Designing a minibinder against an AsnC family transcriptional regulator

The surface this binder covers is a mostly helical patch on an AsnC family transcriptional regulator from Pseudomonadota. It offers a tryptophan, a glycine and several aliphatic side chains, mixed with polar and charged residues. The 88-residue binder meets it mainly through its second and third helices.

Target sequence: MSFSASDRTFLNLLQKNAIIPKNELIEQAGMSGTTLWRKIQEFESNGLIRKRVTLLDPDIAGLSVCIFVSINLANYTPEARTSFEQFVERTPKIMECFSVTGSYDYTLIVREESVSSFERLLMHEILTHPSVASATSQIALKCQKYSTELPL

Starting binder sequence: SSEAGKKAILEIMNKIIDKGAKKLLKELKDIEITEENKETLKEPVEFFKELVEEYIQDGETEKLPQIIDDYYEPLEELKEKIIEEANN

All structures here are computed, and every effect on binding is a prediction that no experiment has tested.

Q: What happens with serine in place of Asp58, in the binder's second helix?

A: Predicted affinity is about the same. The aspartate hydrogen-bonds to target Asn23, which the shorter serine only grazes, so that bond appears dispensable. Binder Asp70 also gains a contact with target Gly33. The starting design is retained.

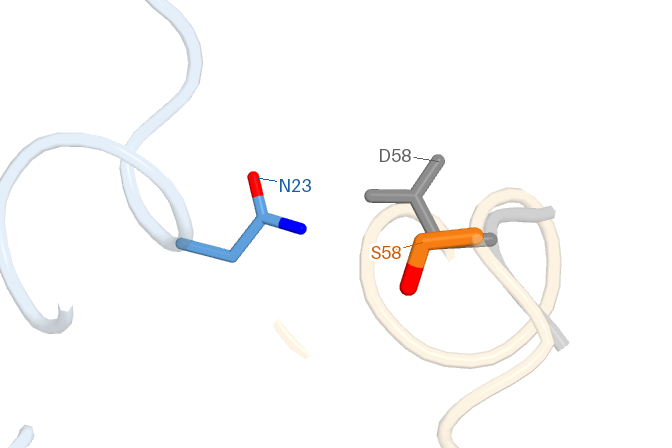
Serine in place of Asp58 near target Asn23, with the old side chain gray, the new one orange and target residues blue. Throughout, dashed lines are the polar contacts of just the one model drawn; some don't hold up in repeat predictions, and the text doesn't count them.

Q: How does methionine fare in place of Glu60, in a binder loop?

A: Predicted affinity falls sharply, and Glu60 stays. The glutamate lies near target Glu27, so removing its charge might seem helpful, yet the candidate cannot be placed reliably on the target. The contacts do not explain this loss.

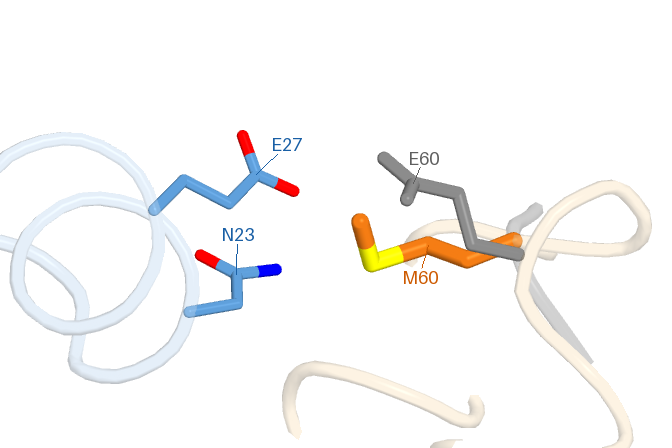
Methionine in place of Glu60, with target Asn23 and Glu27.

Q: What about glutamate in place of Leu25, in the binder's first helix?

A: This substitution is expected to enhance affinity and is carried forward. Neither residue makes a consistent contact with the target. Binder Asp70 gains packing against target Gly33, but that also happens with Ser58 without benefit, so the cause is unclear.

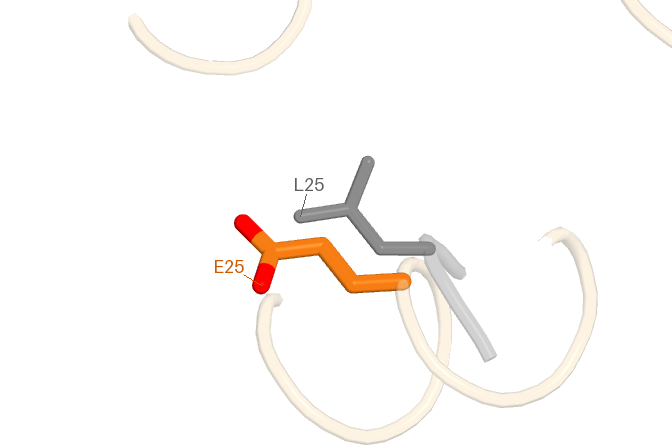
Glutamate in place of Leu25, with no target residue close enough to draw.

Q: What comes of methionine in place of Phe47, in the binder's second helix?

A: The candidate is far inferior by the score to the best design so far and is dropped. Phenylalanine rests against target Lys22, Leu36 and Trp37, whereas methionine yields no dependable binding arrangement. A flexible, unbranched chain may fill this hydrophobic site poorly.

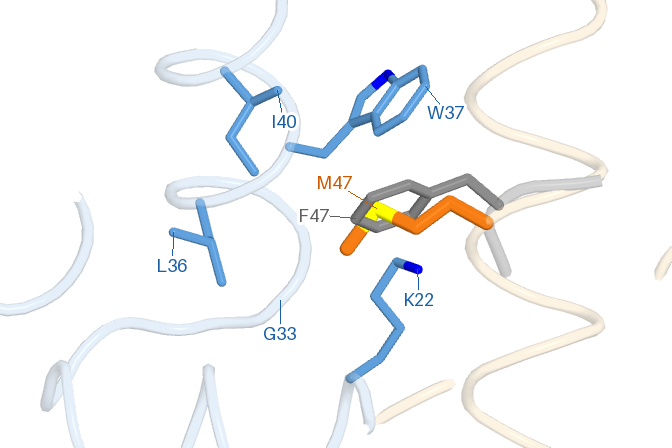
Methionine in place of Phe47, with target Lys22, Gly33, Leu36, Trp37 and Ile40.

Q: And phenylalanine in place of Leu51, one turn along that helix?

A: It underperforms badly in silico, so leucine stays. Leu51 nestles among target Lys22, Asn23 and Ile26, and with phenylalanine the binder's placement becomes uncertain. The ring is probably too bulky for the space.

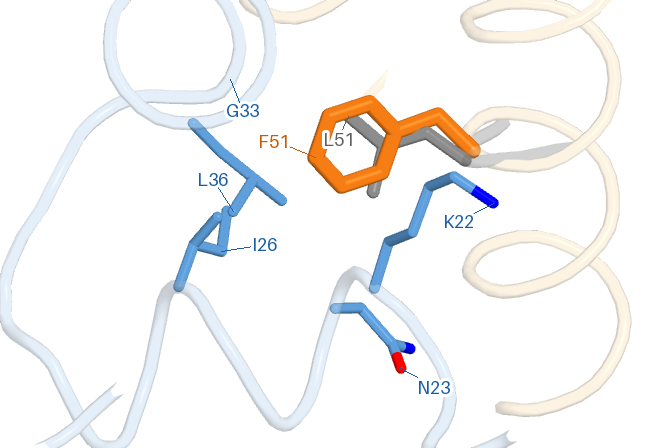
Phenylalanine in place of Leu51, with target Lys22, Asn23, Ile26, Gly33 and Leu36.

Q: What does tyrosine do in place of Phe48, also in the binder's second helix?

A: It is expected to reduce affinity greatly and is rejected. Phe48 lies against target Gly33 and Trp37, where glycine's lack of a side chain lets a ring approach the backbone. Tyrosine gives no trustworthy complex, perhaps because its hydroxyl lacks room or a hydrogen-bond partner.

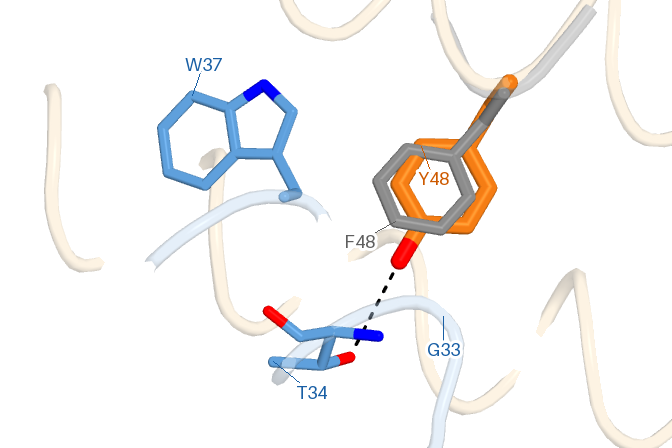
Tyrosine in place of Phe48, with target Gly33, Thr34 and Trp37.

Q: How does alanine fare in place of Pro74, in the binder's third helix?

A: Predicted affinity rises, and Ala74 joins Glu25 in the best design so far. Proline touches target Thr34 and Trp37, while alanine touches only Trp37. Binder Glu73 trades its salt bridge with target Arg38 for a hydrogen bond to Thr34. Alanine restores the backbone hydrogen-bond donor that proline lacks, so a more regular helix may account for the gain.

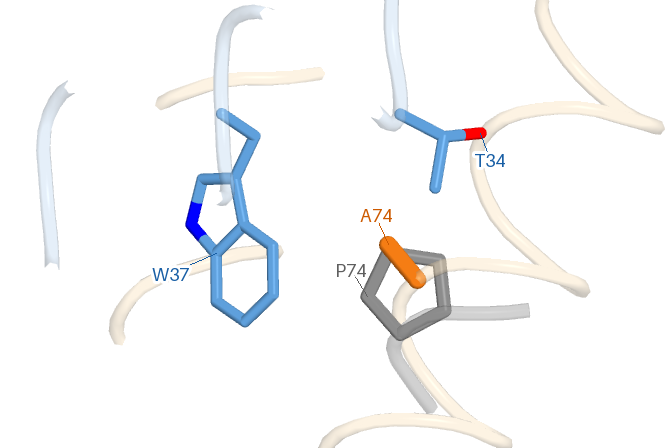
Alanine in place of Pro74, with target Thr34 and Trp37.

Q: What follows from leucine in place of Pro44, in the binder's second helix?

A: This candidate outperforms the best design so far in silico and replaces it. Both residues contact target Trp37, though binder Ala74 now loses touch with that ring. Leucine plausibly covers the tryptophan better while also favoring the helix.

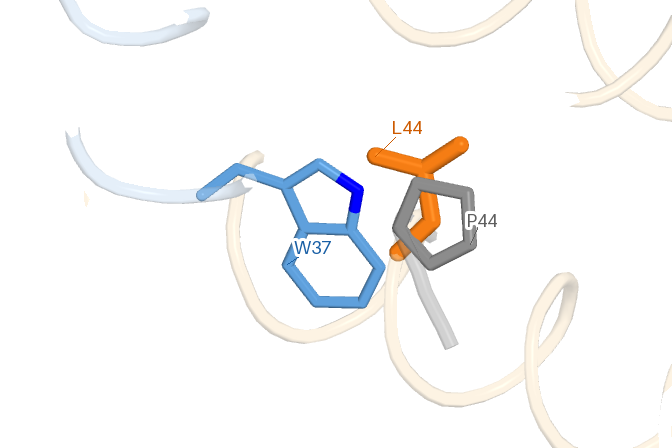
Leucine in place of Pro44, with target Trp37.

Q: What happens with methionine in place of the binder's Phe48?

A: Predicted affinity falls steeply, and phenylalanine remains. Methionine meets target Thr34 instead of Gly33 and Trp37. Binder Asp70 loses its packing and hydrogen bond to target Gly33, and binder Glu43 loses Trp37. New contacts from binder Phe47 to Gly33 and binder Ala74 to Thr34 apparently cannot compensate.

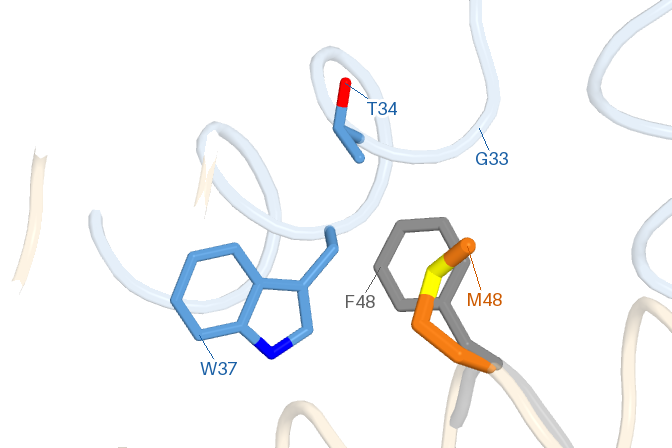
Methionine in place of Phe48, with target Gly33, Thr34 and Trp37.

Q: How about arginine in place of the binder's Leu51?

A: By the score it is far inferior, and it is discarded. Leucine's fit against target Lys22, Asn23 and Ile26 gives way to an uncertain binding arrangement. A long, positive side chain likely suits neither the space nor the nearby lysine. Together with the phenylalanine result, this suggests a site for a compact hydrophobic residue.

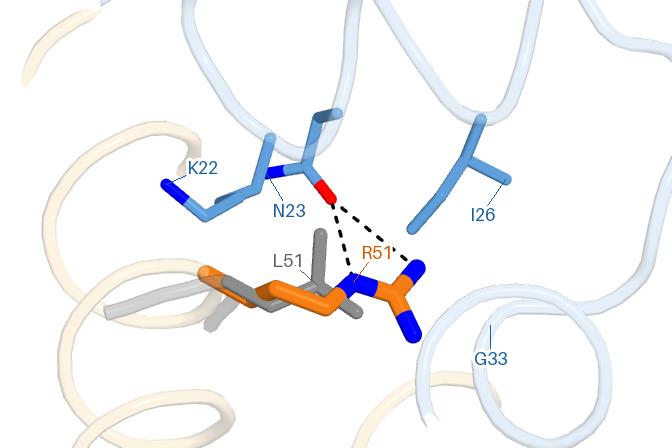
Arginine in place of Leu51, with target Lys22, Asn23, Ile26 and Gly33.

Q: What does isoleucine do in place of Glu73, in the binder's third helix?

A: Predicted affinity hardly moves, so Glu73 is kept. Isoleucine still leans on target Thr34 but cannot form glutamate's hydrogen bond to it. Packing alone seems sufficient here.

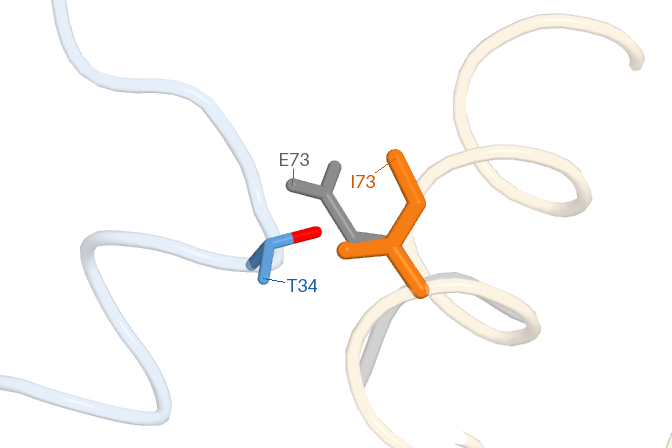
Isoleucine in place of Glu73, with target Thr34.

Q: And threonine in place of the binder's Phe48?

A: The candidate underperforms by a wide margin in silico and is set aside. The small threonine makes no lasting target contact. As with methionine, binder Phe47 picks up target Gly33, while binder Asp70 loses Gly33 and binder Glu43 loses target Trp37. The Phe48 ring appears to support the contacts around it as well as making its own.

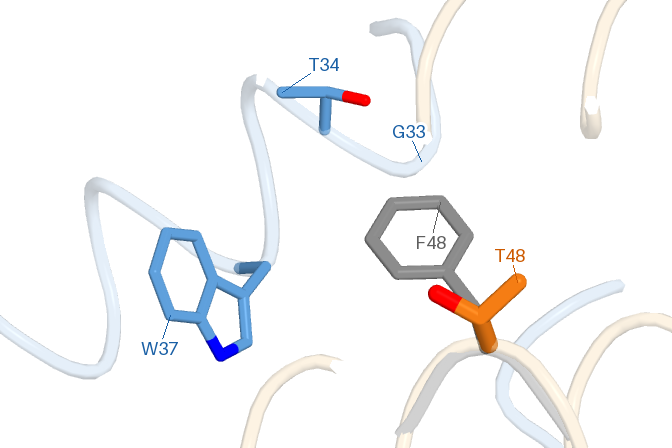
Threonine in place of Phe48, with target Gly33, Thr34 and Trp37.

Q: What comes of tyrosine in place of the binder's Leu44?

A: There is a large fall in predicted affinity, so Leu44 stays. Leucine sits against target Trp37, and although tyrosine could in principle stack on that ring, no convincing complex emerges. Tyrosine may be too large or too polar here.

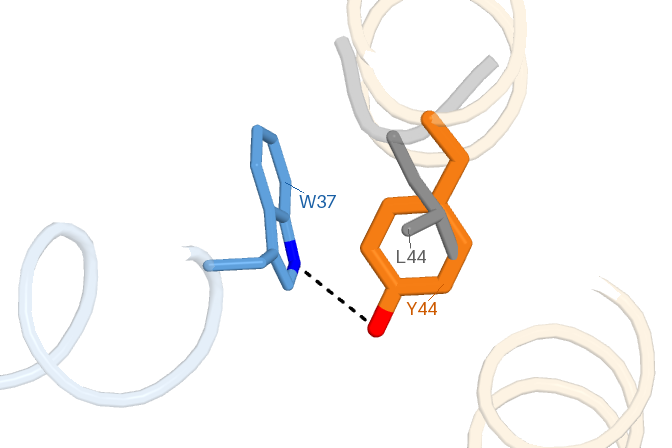
Tyrosine in place of Leu44, with target Trp37.

Q: How does leucine fare in place of the binder's Glu73?

A: It is about level by the score and is not adopted. Like isoleucine, it keeps the packing against target Thr34 and gives up the hydrogen bond. Where the side chain branches seems to matter little.

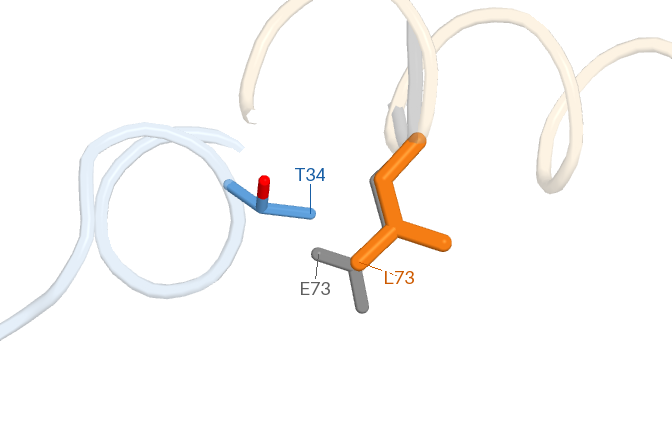
Leucine in place of Glu73, with target Thr34.

Q: What about isoleucine in place of the binder's Phe47?

A: Predicted affinity is roughly unchanged, and Phe47 is retained. Isoleucine keeps target Lys22 and Trp37 but loses Leu36, and binder Glu43 and Phe48 both lose Trp37. Binder Thr40 and Glu43 gain hydrogen bonds to target Gln41, although Glu43 also nears the like-charged target Glu44. These changes may offset one another, and the stiffer, branched isoleucine may hold the site better than methionine does.

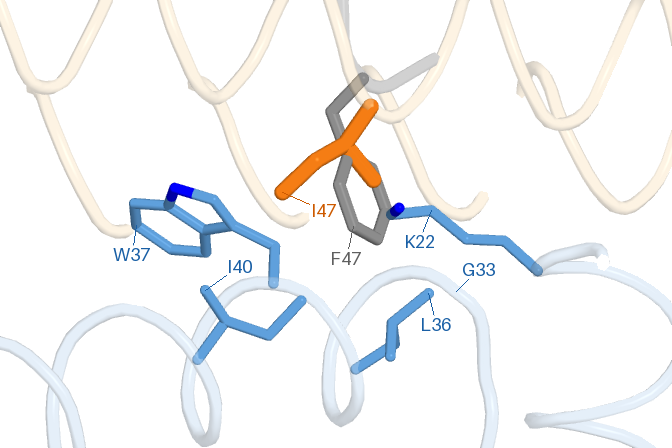
Isoleucine in place of Phe47, with target Lys22, Gly33, Leu36, Trp37 and Ile40.

Q: What happens with glutamine in place of Glu50, in the binder's second helix?

A: The two perform alike in silico, so Glu50 stays. A salt bridge with target Lys22 becomes a hydrogen bond, suggesting that a neutral polar partner serves this lysine about as well.

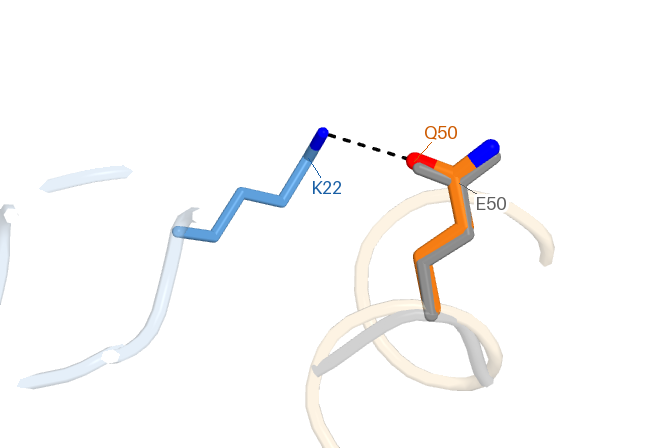
Glutamine in place of Glu50, with target Lys22.

Q: What does tyrosine do in place of the binder's Glu73?

A: Little change in affinity is expected, and glutamate remains. Tyrosine also contacts target Thr34 without the hydrogen bond, so the position seems roomy enough even for a ring.

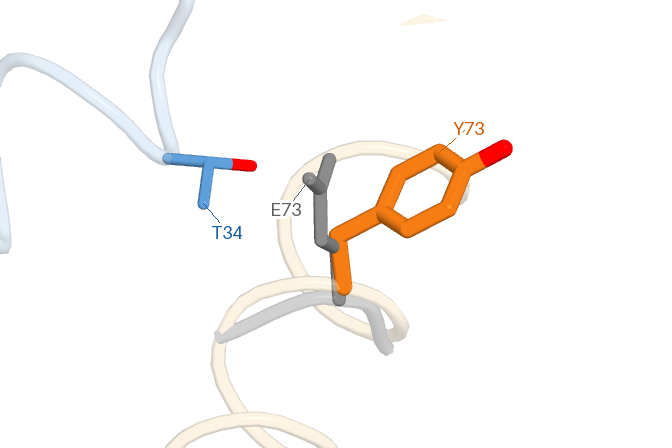
Tyrosine in place of Glu73, with target Thr34.

Q: How about valine in place of Lys63, in the binder's third helix?

A: Predicted affinity holds about steady, and Lys63 is kept. Lysine forms a salt bridge with target Glu27, while valine has no persistent target contact. The pair may contribute little because water competes for both charges.

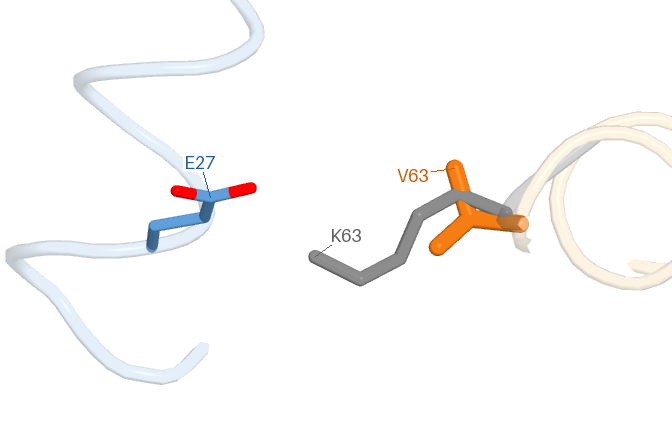
Valine in place of Lys63, with target Glu27.

Q: What follows from leucine in place of Glu43, in the binder's second helix?

A: The candidate roughly ties the best design so far by the score and is not carried forward. Both side chains lie against target Trp37, so the nonpolar stem of glutamate may already supply the useful contact.

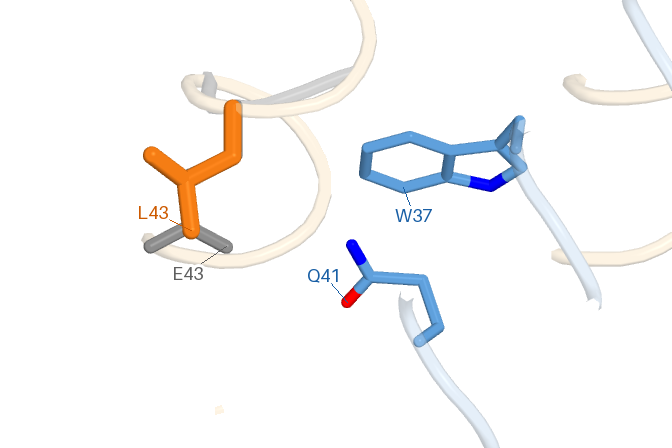
Leucine in place of Glu43, with target Trp37 and Gln41.

The best design overall has glutamate in place of Leu25, leucine in place of Pro44 and alanine in place of Pro74. It is far superior to the start by the score, and its interface is modeled with confidence.

Final binder sequence: SSEAGKKAILEIMNKIIDKGAKKLEKELKDIEITEENKETLKELVEFFKELVEEYIQDGETEKLPQIIDDYYEALEELKEKIIEEANN

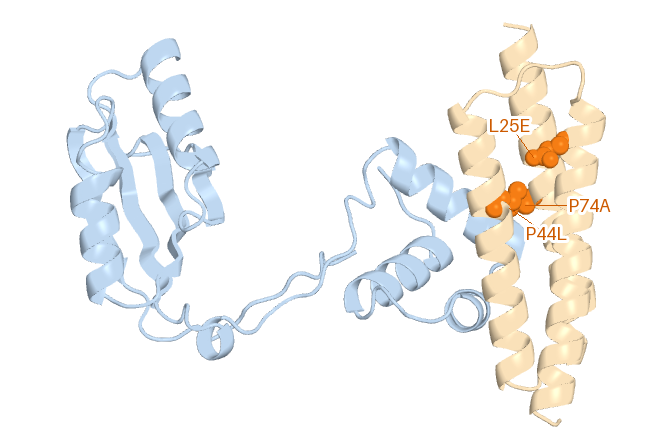
The final complex, with the target pale blue, the binder pale orange and the side chains that differ from the start as orange spheres.

For this target, the predictions favor a closely fitted hydrophobic face on the binder's second helix. That means leucine at 44 against target Trp37, phenylalanine or isoleucine at 47 between target Lys22 and Trp37, phenylalanine at 48 over target Gly33, and leucine at 51 against target Lys22, Asn23 and Ile26. They also favor alanine over proline at binder position 74 and, for unclear reasons, glutamate at 25 and 60.

Around this core, binder Glu54 and Asp70 hydrogen-bond to the target backbone, while binder Tyr55 and Glu77 pair with target Glu27 and Arg38 respectively, though no candidate tests these four. Binder positions 43, 50, 58, 63 and 73 tolerate the substitutions tried without clear gain. The predictions argue against tyrosine at 44, methionine at 47 or 60, phenylalanine or arginine at 51, and tyrosine, methionine or threonine at 48.